Researcher: This nanobody covers a patchwork of loop, strand and helix on a bacterial 2-alkenal reductase. Residues are numbered sequentially along each chain.

Target: MMPGVSIEDILRSAEDAVFLLRSGNGMGTGFVVSSDGHILTCRHVIHSETLEVVSSYGKIWQSPVLAQDPLYDLAMLKIDQLHAPCLTFADPMSIQTGQRVYALGHPLGLDFTVSQGIISNRNRLIQGASFIQTDVALNPGNSGGPILNEKGEVIGMANSMISIEHAQGLGFAIALRYIFAFASQLRIKLQRAREFTVAE

Starting nanobody: QVQLQESGGGLVQAGGSLRLSCAASAALSSFKAMGWYRQAPGKERAAAAAAEGDKPYIAADSVKGRFTISRDNAKNTVYLQMNSLKPEDTAVYYCAALSRAGGRYIYWGQGTQVTVSS

Backbone model:
């Protein structure tokens, strides 16, 4: 955590990077992942060829879908001249069970919401795919929203459609390696912790 | 347990074409989605093309307009047509299928090598 910066200030700054998405009858969350206006979300949020993208300050864009991966439930949007901050991704090696985390989004179509919890399991394998398991309350509409650590770095993307039968208090986020592979295939440069040490 | 078997890989000159096939041991209607992933040397496995039912998606700008995913439901087979191949398309190509029922599960094939020479 940077000296003199509270978690409240970090979360307030992150709000401007987190968007409500509307797509036909679908609704969810997206967040800015590049300096040139890419927004990441879950594929299952997308129910039409274009989405309504709504900022926390009321500005609205219409965006086509740039790319989708229905197997890992990922989708990418691009909005030219978005002028929004983008979030930094954590070093995957720094992600540990027990760390405090925050889910940011628009659950149930409500106004911007923050929920907190911990990483319950950093590498939960669900039928061949790796997820971050958390006890953060995740509801419909949280899907596509970032899960942040105490530094405001993304450790995963919330996916509220993942469930385990007879389970309570279990939330899941798609692991960073799938997000990194998706962005790399699209030639999108993500901001990552520790990627700037060479130029210093 | 679902089995996926890729075929059709091999060596091809740049500018050429290749068609990959993926035979599934179950009806294709039992999957929510199917796709082709590729892994080039030193890189992460990433989507090349995918489909949800009859609706195709192209996941990579570098293959847009060159790769086409299709299916034959009677043969339980998904195809990847690759045209205008480039050396950068050299990779192991994997077929993948997402279970429709119950929890989320991705079945993978063993992979087939595609090598594009200059």

What meets what?

Modeller: The target's P70, L71 and Y72 form a hydrophobic loop, contacted by the binder's CDRs and framework. Target R43 makes a salt bridge with binder E52, CDR3 hydrogen-bonds to target Q127, and the framework rests against the helix bearing target A181 and Q185. All structures and binding effects here come from computation, not experiment.

Researcher: How do the binder mutations G to L at position 35, A to G at 59 and L to W at 98 affect binding strength?

Modeller: Predicted strength drops sharply, and no reliable pose emerges. In CDR3, L98 lies against target L71, which G35 in CDR1 grazes, so enlarging both may crowd it. A59 in CDR2 has only faint contacts to lose.

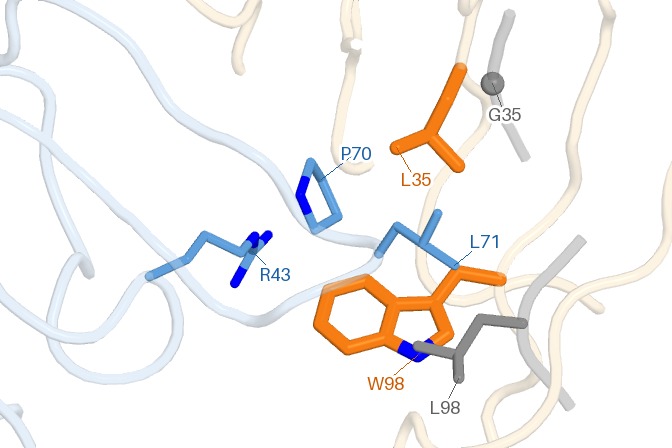
L to W at 98 and G to L at 35 near target R43, P70 and L71, with old side chains gray, new ones orange and target residues blue. Only one of the repeated predictions is pictured each time, with dashes for its possible hydrogen bonds; the text goes by what most predictions agree on, which may be fewer bonds.

Researcher: What would you expect from E to S at position 52, A to K at 97 and I to V at 106?

Modeller: Probably much weaker binding, with no dependable pose. Serine cannot keep CDR2's salt bridge to target R43. In CDR3, lysine puts a charge near target L71, and valine shortens a side chain that meets L71 and Y72.

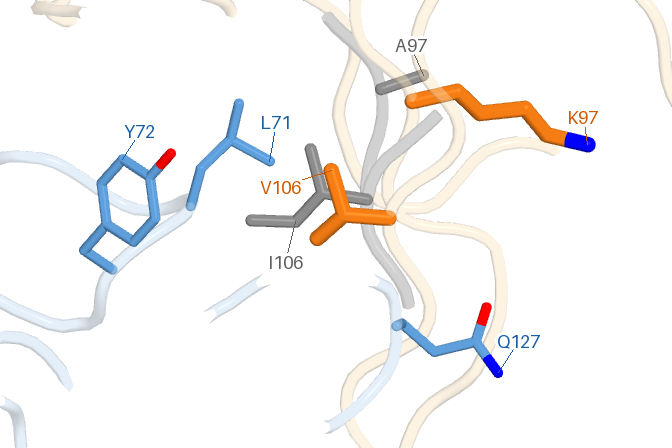
I to V at 106 and A to K at 97, with target L71, Y72 and Q127.

Researcher: Briefly: G to S at position 35, A to G at 97, I to M at 106, and binding?

Modeller: They impair it in the prediction, leaving the pose uncertain. All three positions border target L71, and flexible methionine may fit there less snugly than isoleucine.

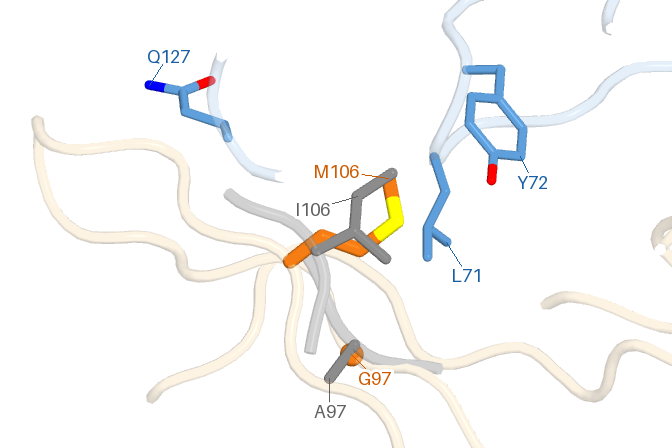
I to M at 106 and A to G at 97, with target L71, Y72 and Q127.

Researcher: Do Y to L at position 57 and G to L at 102 help or hurt?

Modeller: They are predicted to help, and this mutant becomes the baseline. In CDR2, L57 gives up tyrosine's hydrogen bond to target R43 but still lies against Q68 and P70, so that bond seems dispensable. Position 102 in CDR3 makes no lasting contact either way. The contacts don't explain the gain.

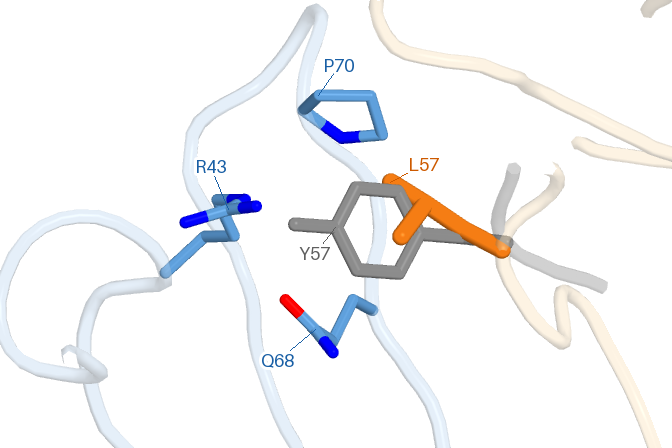
Y to L at 57, with target R43, Q68 and P70.

Researcher: Is binding lost with G to S at position 103 and Y to R at 105?

Modeller: Yes, predicted binding declines. In CDR3, Y105 rests against target Q127, whereas arginine only brushes it, as position 103 does before and after. Binder E52 also loses touch with target P70, and binder L57 with Q68.

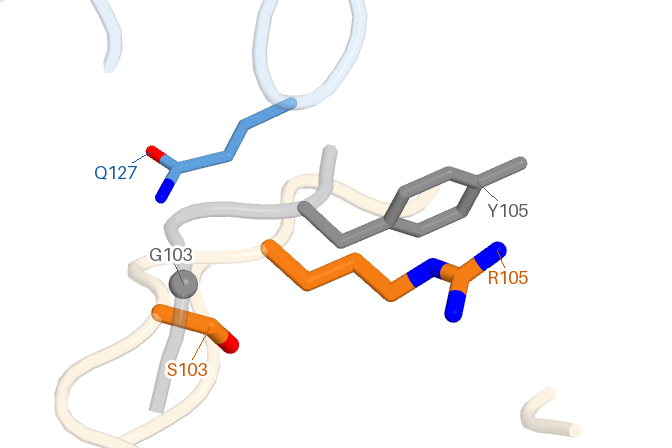
Y to R at 105 and G to S at 103, with target Q127.

Researcher: What is the impact of A to M at position 59 and G to N at 103?

Modeller: Computed binding strength decreases. M59 reaches target D69 and P70, and N103 gains a backbone hydrogen bond to Q127, but binder I106 loses target Y72. The additions may not repay that hydrophobic loss.

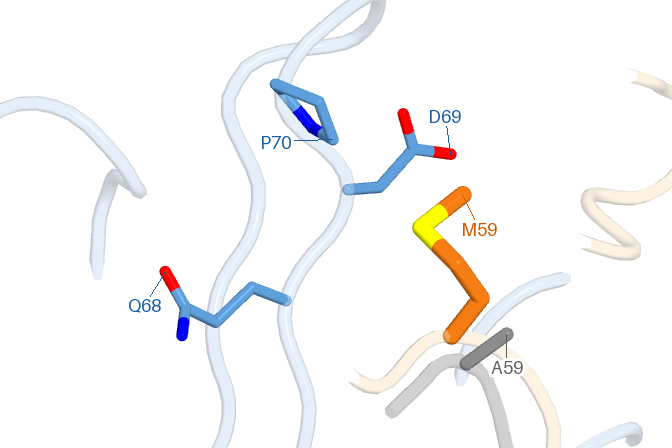
A to M at 59, with target Q68, D69 and P70.

Researcher: What should A to Q at position 50, E to L at 52 and Y to W at 105 do?

Modeller: Probably weaken binding greatly; the mutant finds no convincing placement. Glutamine may crowd target P70 where CDR2's small A50 fits, leucine cannot pair with R43, and tryptophan adds bulk beside Q127.

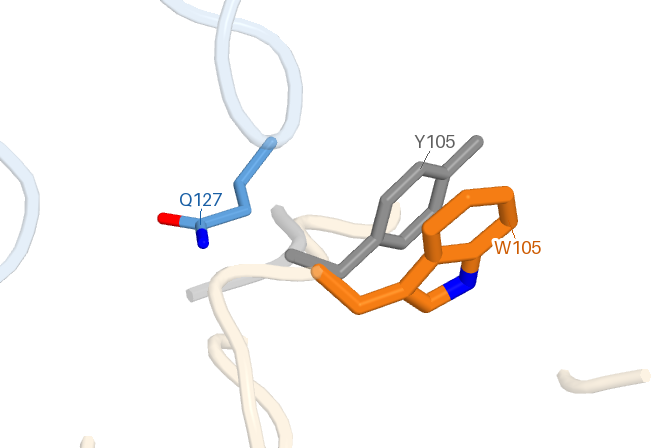
Y to W at 105, overlaid on the baseline pose, with target Q127.

Researcher: And binding with L to Y at position 57 and Y to R at 105?

Modeller: Badly impaired, by prediction. The restored tyrosine meets target Q68 but misses P70 and does not regain its bond to R43. R105 keeps contact with Q127. Binder A47 and D61 newly touch target D69 and L66, suggesting a less favorable seating.

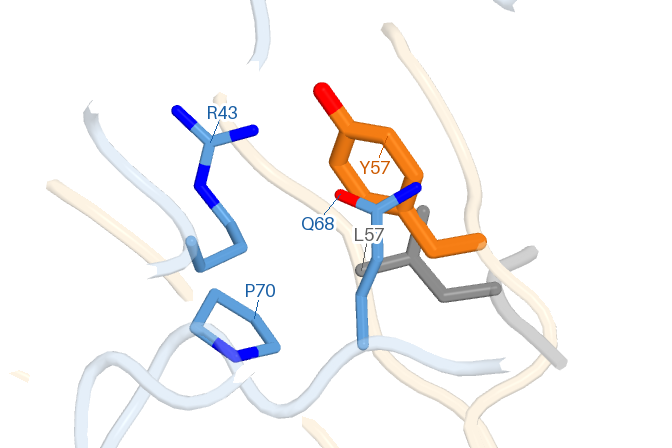
L to Y at 57, with target R43, Q68 and P70.

Researcher: Do G to A at position 35 and L to I at 57 help or hurt?

Modeller: They are expected to hurt. A35 still skims target L71, and I57 still meets Q68 and P70, so the contacts offer no explanation.

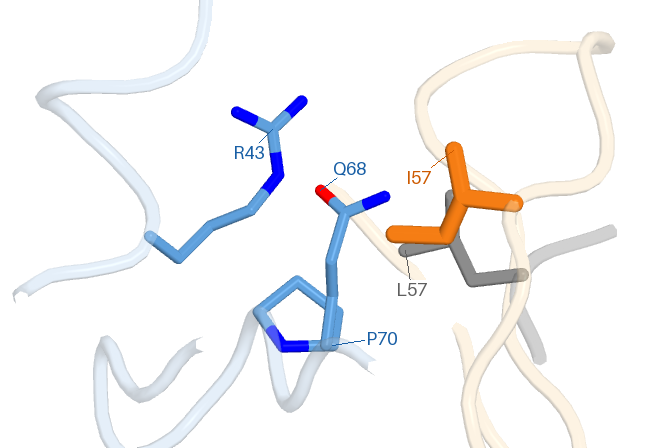
L to I at 57, with target R43, Q68 and P70.

Researcher: Is binding lost with E to Y at position 52 and I to W at 106?

Modeller: Yes, modelled binding falls steeply, without a trustworthy pose. Tyrosine removes the charge facing target R43, and tryptophan may be too large for isoleucine's place against L71 and Y72.

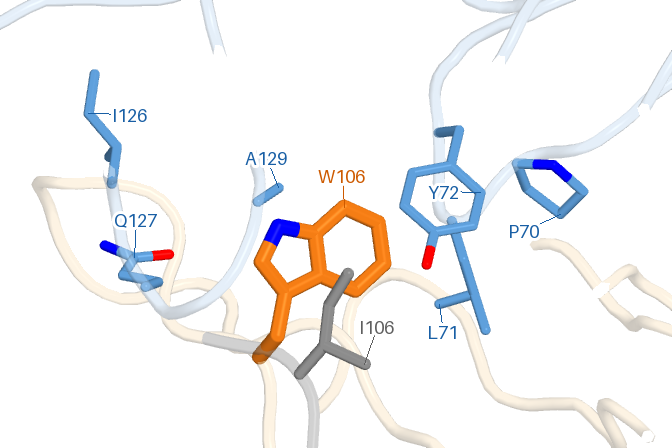
I to W at 106, with target P70, L71, Y72, I126, Q127 and A129.

Researcher: How do I to M at position 58, A to P at 96 and I to H at 106 affect binding strength?

Modeller: Predicted strength increases, making this the baseline, and the pose shifts. In CDR2, M58 settles against target F182, Q185 and L186, a largely hydrophobic helix face that plausibly suits methionine. The backbone hydrogen bond to target Q68 passes from position 58 to L57. In CDR3, P96 grazes L71 as alanine does, while H106 gives up isoleucine's hold on L71, Y72 and Q127.

In the framework, Y37 trades contact with target Y72 for a hydrogen bond to L71's backbone, and D61 reaches R187. Binder E52 leaves P70. No single mutation can take the credit.

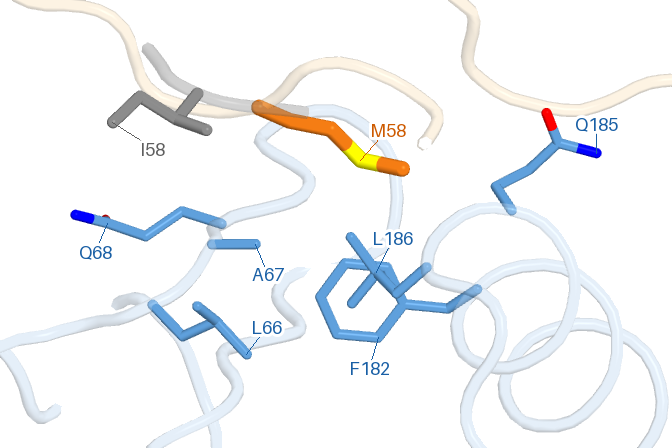
I to M at 58, with target L66, A67, Q68, F182, Q185 and L186.

Researcher: What would you expect of L to S at position 57 and Y to F at 105?

Modeller: Probably far weaker binding, with the pose unresolved. Serine offers little surface to target Q68 and P70. Y105 now only skims Q127, so its lost hydroxyl seems the less likely cause.

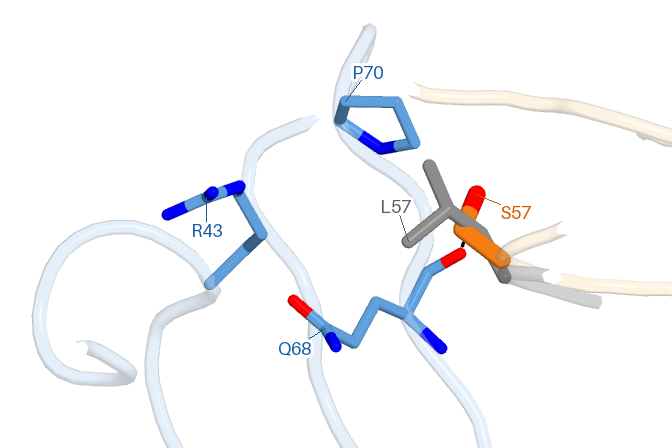
L to S at 57, with target R43, Q68 and P70.

Researcher: Briefly: L to W at position 57, R to I at 104, and binding?

Modeller: They severely impair predicted binding, and no clear pose forms. Tryptophan may overfill the space beside target Q68 and P70. CDR3 also loses a charge, though R104 only brushes L71 and Q127 in this baseline.

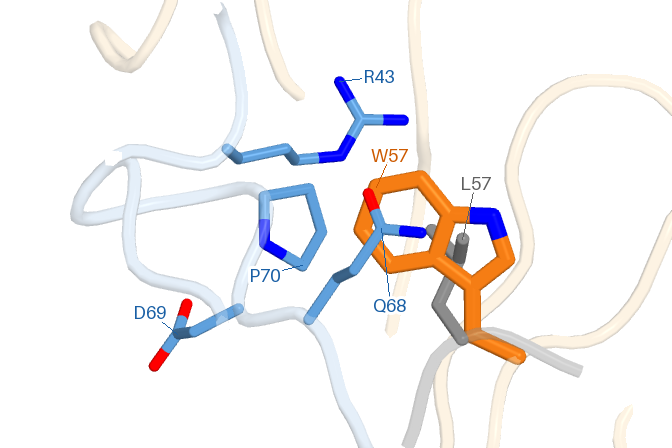
L to W at 57, overlaid on the baseline pose, with target R43, Q68, D69 and P70.

Researcher: Do E to D at position 52, L to F at 57 and Y to Q at 105 help or hurt?

Modeller: They hurt greatly in the model, which yields no credible pose. Aspartate keeps the charge but may fall short of target R43, and phenylalanine may fit poorly against P70. Position 105 has little contact to lose.

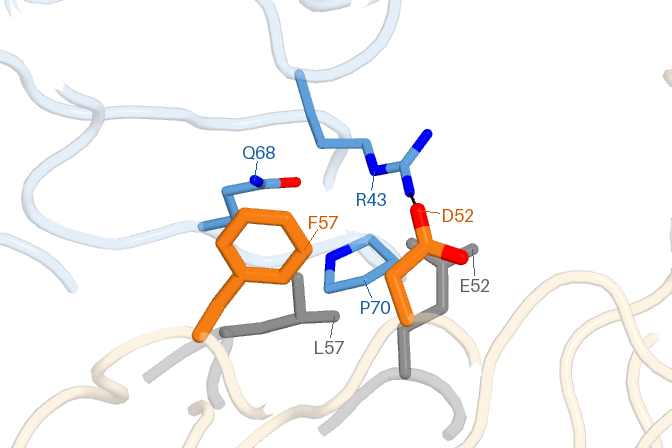
L to F at 57 and E to D at 52, with target R43, Q68 and P70.

Researcher: Is binding lost with P to T at position 56 and Y to E at 105?

Modeller: No, it is predicted to improve, and both mutations are kept. Position 56 in CDR2 has no lasting contact before or after, and E105 lightly touches target Q127 and now G128. Binder D61 gains target L186, while M58 loses Q185 and G103 loses a backbone hydrogen bond to Q127. These exchanges don't clearly explain the gain.

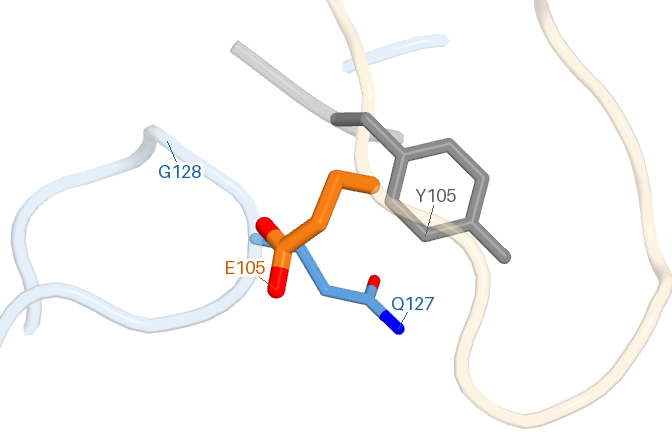
Y to E at 105, with target Q127 and G128.

Researcher: Which design is best overall?

Modeller: That last mutant, carrying T56, L57, M58, P96, L102, E105 and H106. Its predicted binding is far better than the starting design's, with a confidently modelled interface.

Final nanobody: QVQLQESGGGLVQAGGSLRLSCAASAALSSFKAMGWYRQAPGKERAAAAAAEGDKTLMAADSVKGRFTISRDNAKNTVYLQMNSLKPEDTAVYYCPALSRALGREHYWGQGTQVTVSS

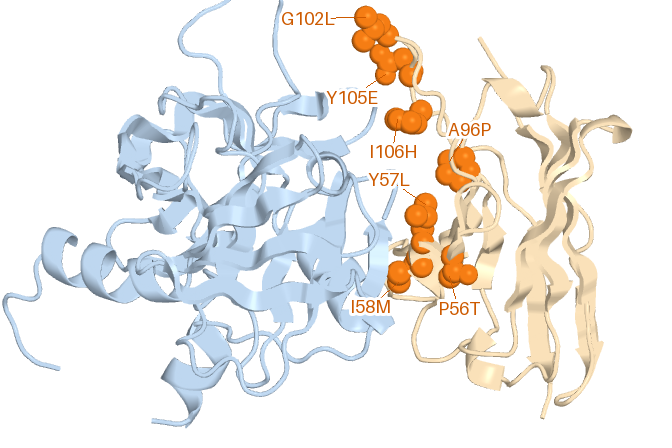
The final complex, with the target pale blue, the binder pale orange and side chains differing from the start as orange spheres.

Researcher: So what does this target want?

Modeller: The predictions favor covering its P70 and L71 with small A33 and A50, aliphatic L57 and L98, and the rings of Y37, H106 and W108. Binder Y37 also hydrogen-bonds to target D69 and L71, and L57's backbone to Q68. The target's helix takes flexible, hydrophobic M58 against F182 and L186, with small A46 and A60 near Q185. Its arginines take acidic partners: binder E52 for R43 and D61 for R187. Binder R100 sits near R43, a possible repulsion.

The predictions discourage replacing E52 or L57, crowding target L71, or placing arginine at binder position 105. Each of those comes paired with other mutations, so the individual preferences remain inferences.